The target was a metal-binding protein from Gammaproteobacteria: MKLLTQKITTAQLKIESPKITLQCNCCKRVEHGTIPVNAFIDAASYMGWRHVTTSHIEIEAACPSCVRELQQFYQSKQASA

The starting antibody Fv, numbered sequentially along each chain, was: VH: QVQLQESGPGLVKPSETLSLTCTVSGWTVRVASWHWVRQAPGKGLEWLGVIRKDGNTNYNTPFTSRLTISVDTSKNQFSLKLSSVTAADTAVYYCARELSNAFAHWGQGTLVTVSS VL: EIVLTQSPDFQSVTPKEKVTITCRASQSVENYLHWYQQKPDQSPKLLIKHASTLQSGIPSRFSGSGSGTDFTLTINSLEAEDAATYYCQQSYSNLSTFGQGTKLEIK

All structures and effects of substitutions described here were computed, not measured.

The first step was heavy S100H in CDR-H3. Ser100 lay against target Asn25 and hydrogen-bonded to it, including a bond between the two backbones. The substitution was predicted to be harmful, so the starting design remained the template, meaning the best design so far. The variant could not be placed reliably on the target. A stiff imidazole ring may be hard to accommodate where two backbones run so close together.

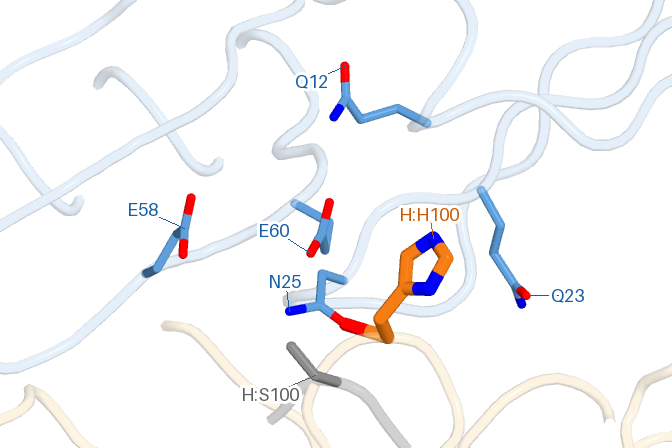
Heavy S100H near target Gln23, Asn25, Glu58 and Glu60, with the old side chain in gray, the new one in orange and target residues in blue. Dashes in these pictures mark polar contacts in a single prediction; the text goes by what most predictions agree on, which may be fewer bonds.

Heavy V31I lengthened a CDR-H1 valine that sat among target Cys26, Cys66, Glu69 and Leu70, where a loop meets a helix. This too was predicted to be harmful, and the binding mode became uncertain. Isoleucine keeps valine's branching and hydrophobicity and adds only one carbon, which suggests that the site had little room to spare.

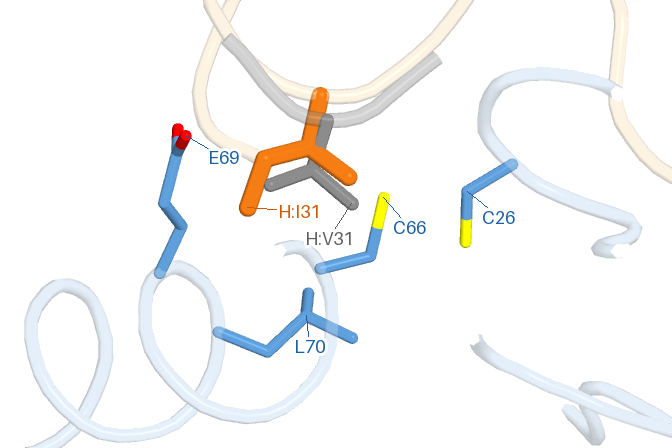
Heavy V31I among target Cys26, Cys66, Glu69 and Leu70.

Next door, heavy A32V replaced an alanine that only grazed target Cys26. The prediction was that this would be harmful. No dependable complex emerged to show why, although the extra methyl groups might have displaced CDR-H1 and its neighbouring contact residues.

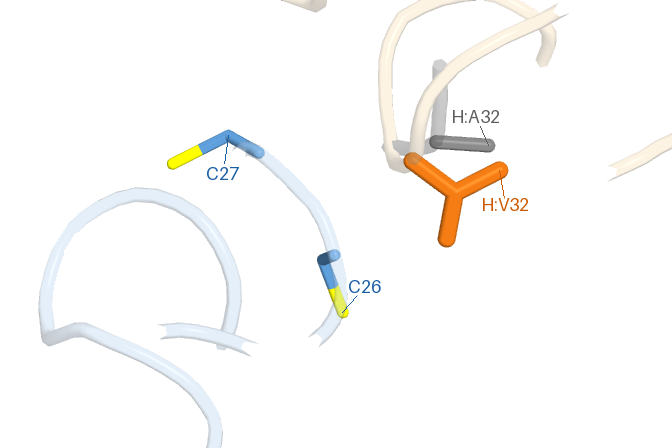
Heavy A32V beside target Cys26 and Cys27.

In CDR-H3, heavy E98Y exchanged a glutamate that rested against target Lys28 and formed a salt bridge with it. The substitution was predicted to be harmful, with no clear placement for the tyrosine. Losing the lysine's negative partner is a plausible cause, and the bulk of the ring may have added to it.

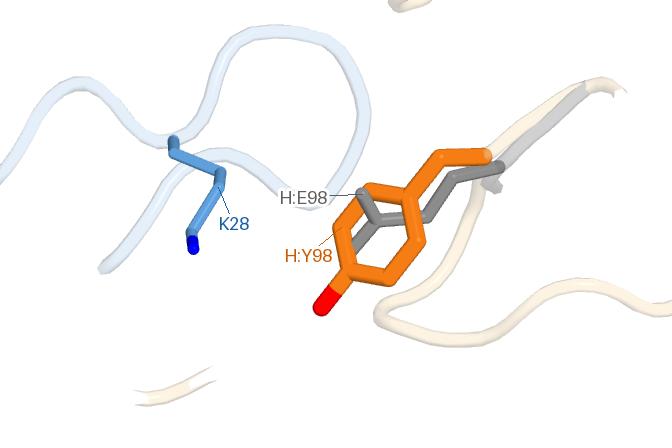
Heavy E98Y with target Lys28.

Heavy W27V changed the CDR-H1 tryptophan that lay across target Ile57 and Leu70. It was predicted to be harmful, and the variant's position on the target was unresolved. Valine is also hydrophobic, but it was probably too short to span a loop residue and a helix residue as the broad indole ring had.

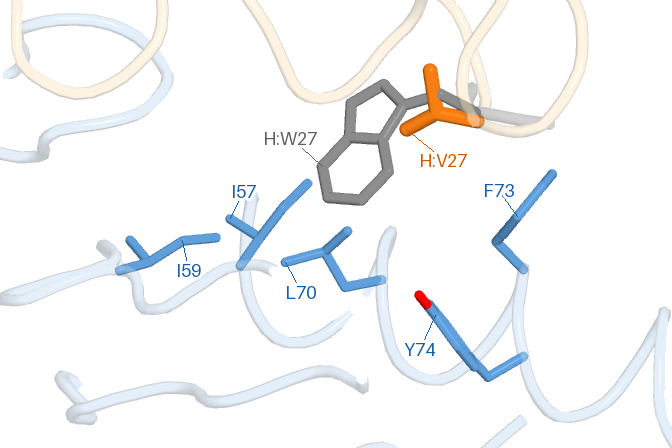
Heavy W27V laid onto the earlier design's pose, with target Ile57, Ile59, Leu70, Phe73 and Tyr74.

The next step, heavy A104D, involved a CDR-H3 alanine with no persistent contact with the target. It was predicted to be helpful, and Asp104 became part of the template. The aspartate made no persistent contact either, while elsewhere light Glu30 was no longer close to the like-charged target Glu16. An indirect effect on loop shape or orientation is possible, but the contacts at position 104 did not explain the gain.

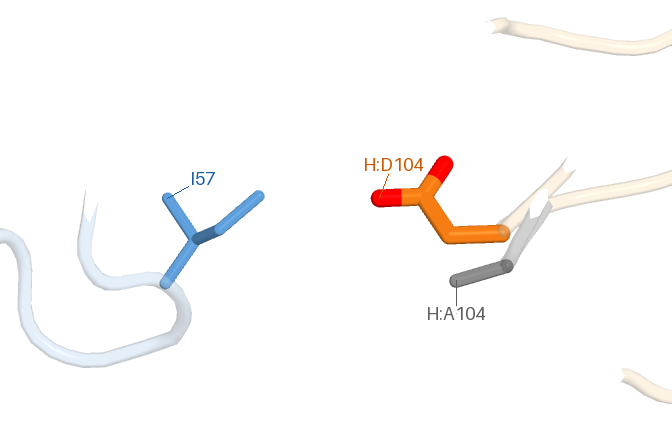
Heavy A104D with target Ile57.

Heavy S33L came next, in CDR-H1. Ser33 had hydrogen-bonded to the backbone of target Cys26 in the starting design, but in the current template it merely brushed that residue. The substitution was predicted to be very helpful and was carried forward alongside Asp104. Leu33 settled against target Cys27 and Lys28, and heavy Arg52 no longer sat close to the positive charge of that lysine. Leucine probably filled space that serine had left open, covering the cysteine and the lysine's hydrocarbon stem, and reduced repulsion may have contributed.

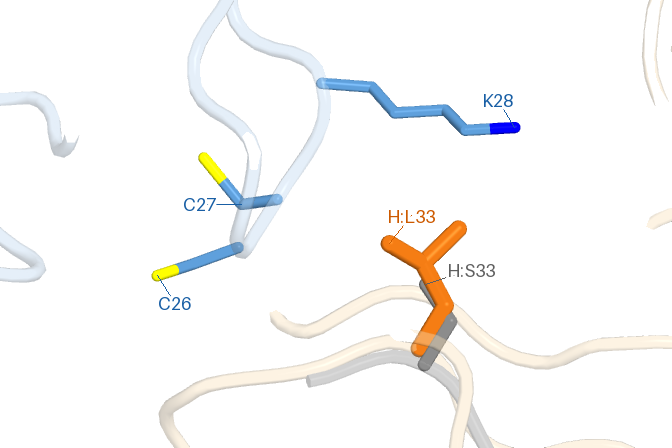
Heavy S33L beside target Cys26, Cys27 and Lys28.

Heavy L99V shortened a CDR-H3 leucine that touched target Cys26 and Ile57. It was predicted to be harmless but no real improvement, so the template kept leucine. Val99 held on to target Ile57 and traded Cys26 for Ile59, while heavy Trp27 gained contact with target Thr54. The packing gained seems to have roughly balanced the packing lost.

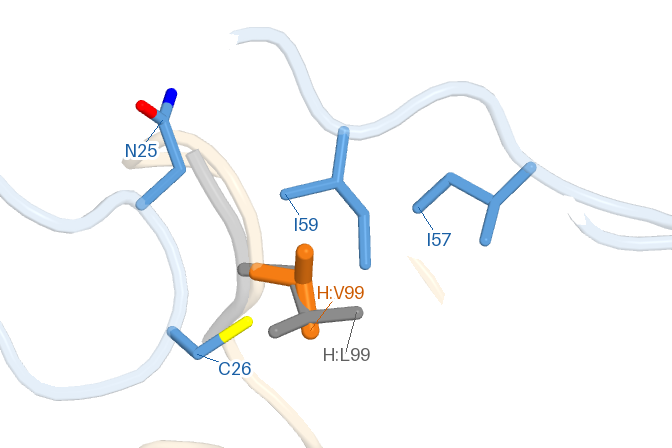
Heavy L99V with target Asn25, Cys26, Ile57 and Ile59.

With heavy L33K, lysine took the place of the leucine lying against target Cys27 and Lys28. This was predicted to be very harmful, and no trustworthy arrangement of the complex was found. The likely problem was a positive charge next to target Lys28, compounded by the loss of leucine's branched nonpolar surface.

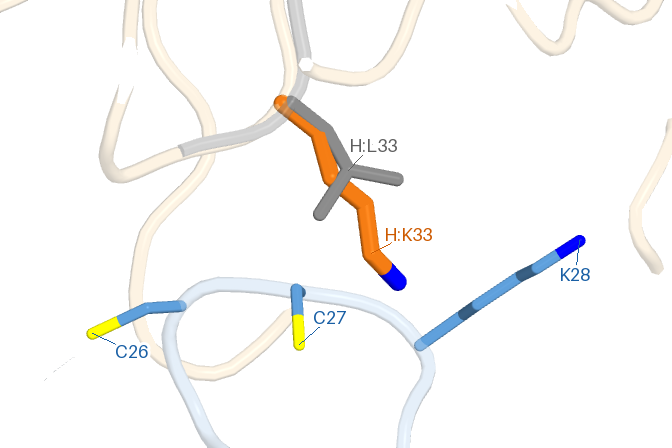
Heavy L33K near target Cys26, Cys27 and Lys28.

Heavy R30E reversed the charge of a CDR-H1 arginine that leaned on target Glu69 and made a salt bridge to it. The reversal was predicted to be harmful. Glu30 still touched target Glu69, now pairing two negative charges, and heavy Leu33 lost its contact with target Cys27. Repulsion in place of attraction may have nudged the loop out of position.

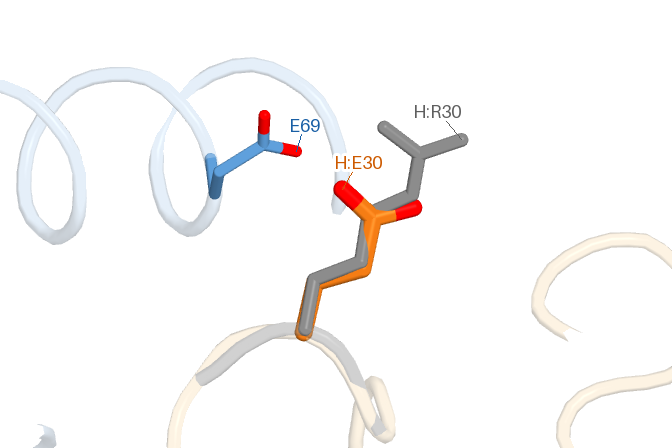
Heavy R30E with target Glu69.

Heavy V31Y put an aromatic ring where valine nestled among target Cys26, Cys66, Glu69 and Leu70. The step was predicted to be very harmful and left the binding mode undetermined. If isoleucine was already too large for this hollow, tyrosine would presumably have crowded it much more.

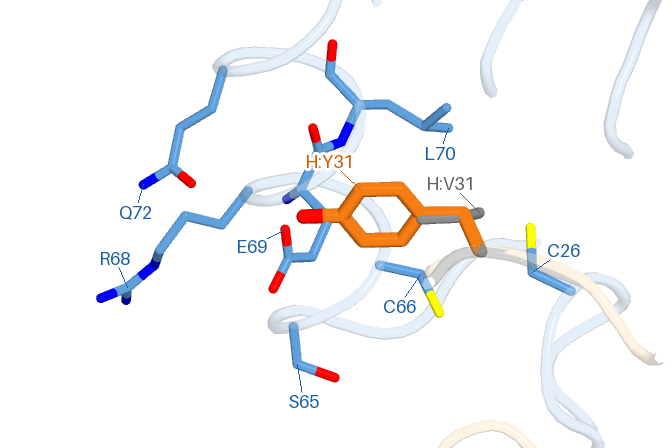
Heavy V31Y laid onto the earlier design's pose, with target residues including Cys26, Cys66, Glu69 and Leu70.

Heavy V31M replaced the same valine, between the target's Cys26 loop and its helix, with a flexible, unbranched side chain. Methionine was also predicted to be very harmful. It kept target Glu69 and Leu70 and reached Phe73, but no longer touched Cys26 or Cys66, and heavy Lys53 lost its contact with target Cys66 as well. The longer chain apparently lay along the helix at the expense of the close fit around the cysteines.

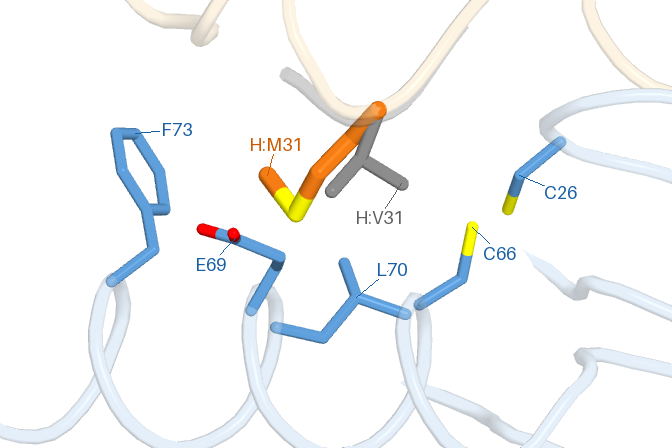
Heavy V31M with target Cys26, Cys66, Glu69, Leu70 and Phe73.

Heavy R30Y substituted an uncharged ring for the arginine that paired with target Glu69. The predicted effect was harmful. Tyr30 still rested on the glutamate but could not form a salt bridge. Taken with R30E, this suggests that the positive charge mattered and that contact alone was not enough.

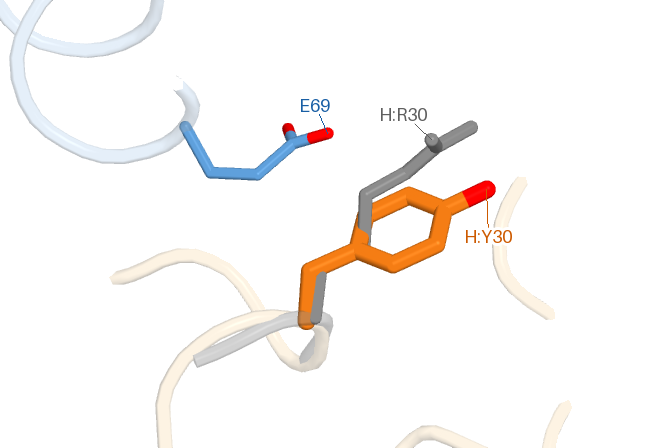
Heavy R30Y beside target Glu69.

Heavy V31H returned to the valine enclosed by target Cys26, Cys66, Glu69 and Leu70. Histidine was predicted to be very harmful, and its contacts could not be assigned with confidence. It is both larger and more polar than valine. Since aliphatic, flexible and aromatic replacements had all fared poorly, excess size was the simplest common explanation.

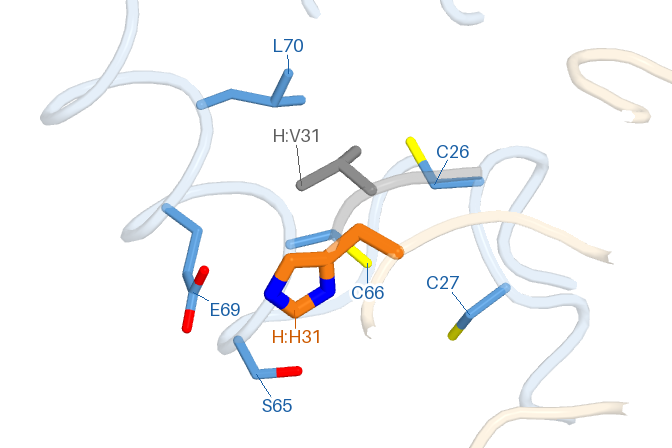
Heavy V31H among target Cys26, Cys27, Ser65, Cys66, Glu69 and Leu70.

In heavy L99H, histidine replaced the leucine that contacted target Cys26 and Ile57. This was predicted to be harmful. His99 touched target Asn25, Cys26 and Ile59 but let go of Ile57, and heavy Asn101 gained a hydrogen bond to target Gln23. The new contacts apparently did not make up for the loss of aliphatic packing against Ile57, which both leucine and valine had supplied.

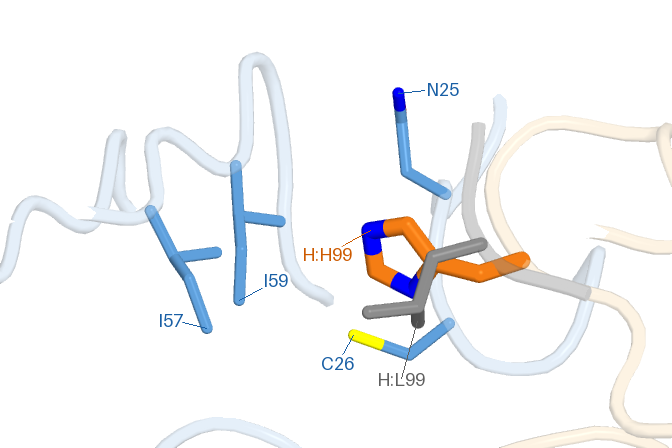
Heavy L99H near target Asn25, Cys26, Ile57 and Ile59.

On the light chain, E30R reversed the charge of a CDR-L1 glutamate that formed a salt bridge with target Lys14. The substitution was predicted to be harmful. Light Arg30 ended up near the same lysine, so an attraction had probably become a repulsion. Charge pairing seemed to count even on the chain that supplied little of the interface.

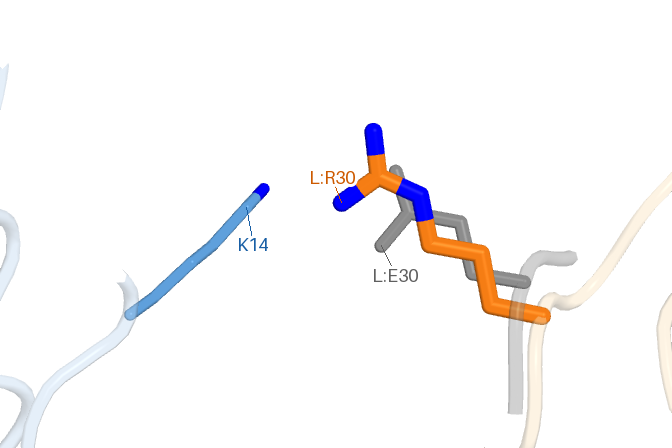
Light E30R with target Lys14.

Heavy S100Q altered the serine that lay against target Asn25 and shared a backbone hydrogen bond with it. Glutamine was predicted to be harmless, about level with the template, which kept serine. Gln100 preserved these interactions and added hydrogen bonds to the backbone of target Glu58 and Glu60. Its flexibility may have let it fit where histidine's ring was disfavored, while the cost of desolvating and ordering a long polar side chain could have cancelled the benefit of the new bonds.

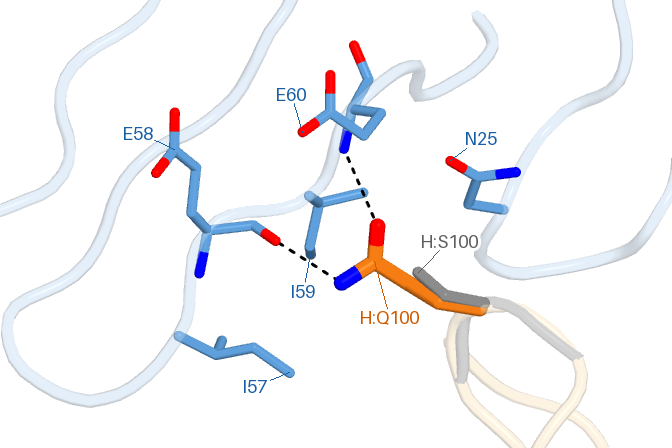
Heavy S100Q with target Asn25, Ile57, Glu58, Ile59 and Glu60.

Heavy L99I swapped the leucine on target Cys26 and Ile57 for its isomer. The step was predicted to be helpful, and this variant became the template. Ile99 touched the same target residues, and heavy Trp27 picked up target Thr54, as it had with Val99. Branching close to the backbone may have favored that arrangement, with isoleucine, unlike valine, still long enough to reach target Cys26.

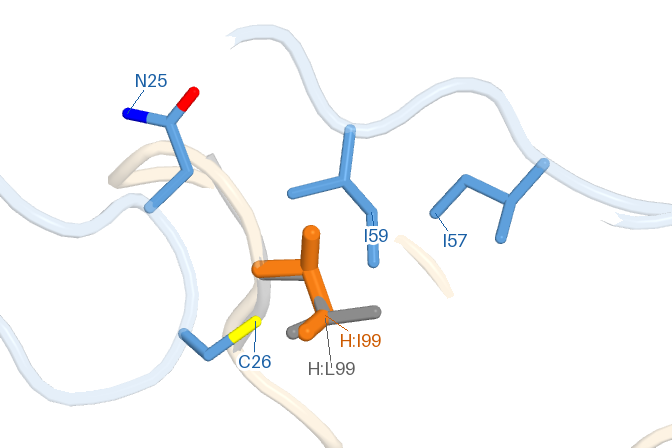
Heavy L99I beside target Asn25, Cys26, Ile57 and Ile59.

The best design overall carried heavy S33L, L99I and A104D, which together were predicted to be very helpful relative to the start and gave a confidently modelled interface. Its sequence was: VH: QVQLQESGPGLVKPSETLSLTCTVSGWTVRVALWHWVRQAPGKGLEWLGVIRKDGNTNYNTPFTSRLTISVDTSKNQFSLKLSSVTAADTAVYYCAREISNAFDHWGQGTLVTVSS VL: EIVLTQSPDFQSVTPKEKVTITCRASQSVENYLHWYQQKPDQSPKLLIKHASTLQSGIPSRFSGSGSGTDFTLTINSLEAEDAATYYCQQSYSNLSTFGQGTKLEIK

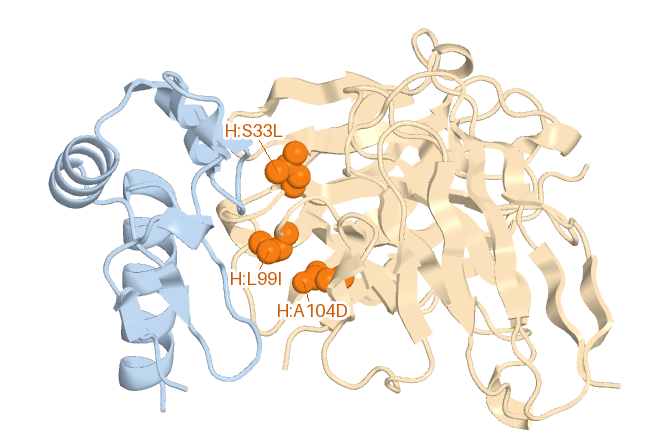
The whole final complex, with the target in pale blue, the binder in pale orange and the side chains that differ from the start as orange spheres.

For this target, the predictions favored closely fitted nonpolar side chains around its cysteines and the adjoining hydrophobic patch, supplied by CDR-H1 and CDR-H3. That meant a broad aromatic at heavy 27 over target Ile57 and Leu70, a compact valine at heavy 31 by target Cys26 and Cys66, and leucine at heavy 33 against target Cys27 and Lys28. Heavy 99 did best with an aliphatic residue, preferably isoleucine, on target Cys26 and Ile57. Heavy Thr28 and Lys53 also touched the target helix, but were never varied.

Around that core, the predictions favored complementary charges: heavy Arg30 for target Glu69, heavy Glu98 for target Lys28, and light Glu30 for target Lys14. Serine and glutamine both suited heavy 100, keeping the backbone hydrogen bond to target Asn25, and aspartate was preferred to alanine at heavy 104 despite making no lasting contact. The changes to avoid were extra bulk at heavy 31 or 32, a small residue at heavy 27, lysine at heavy 33, histidine at heavy 99 or 100, and removing or reversing any of the paired charges.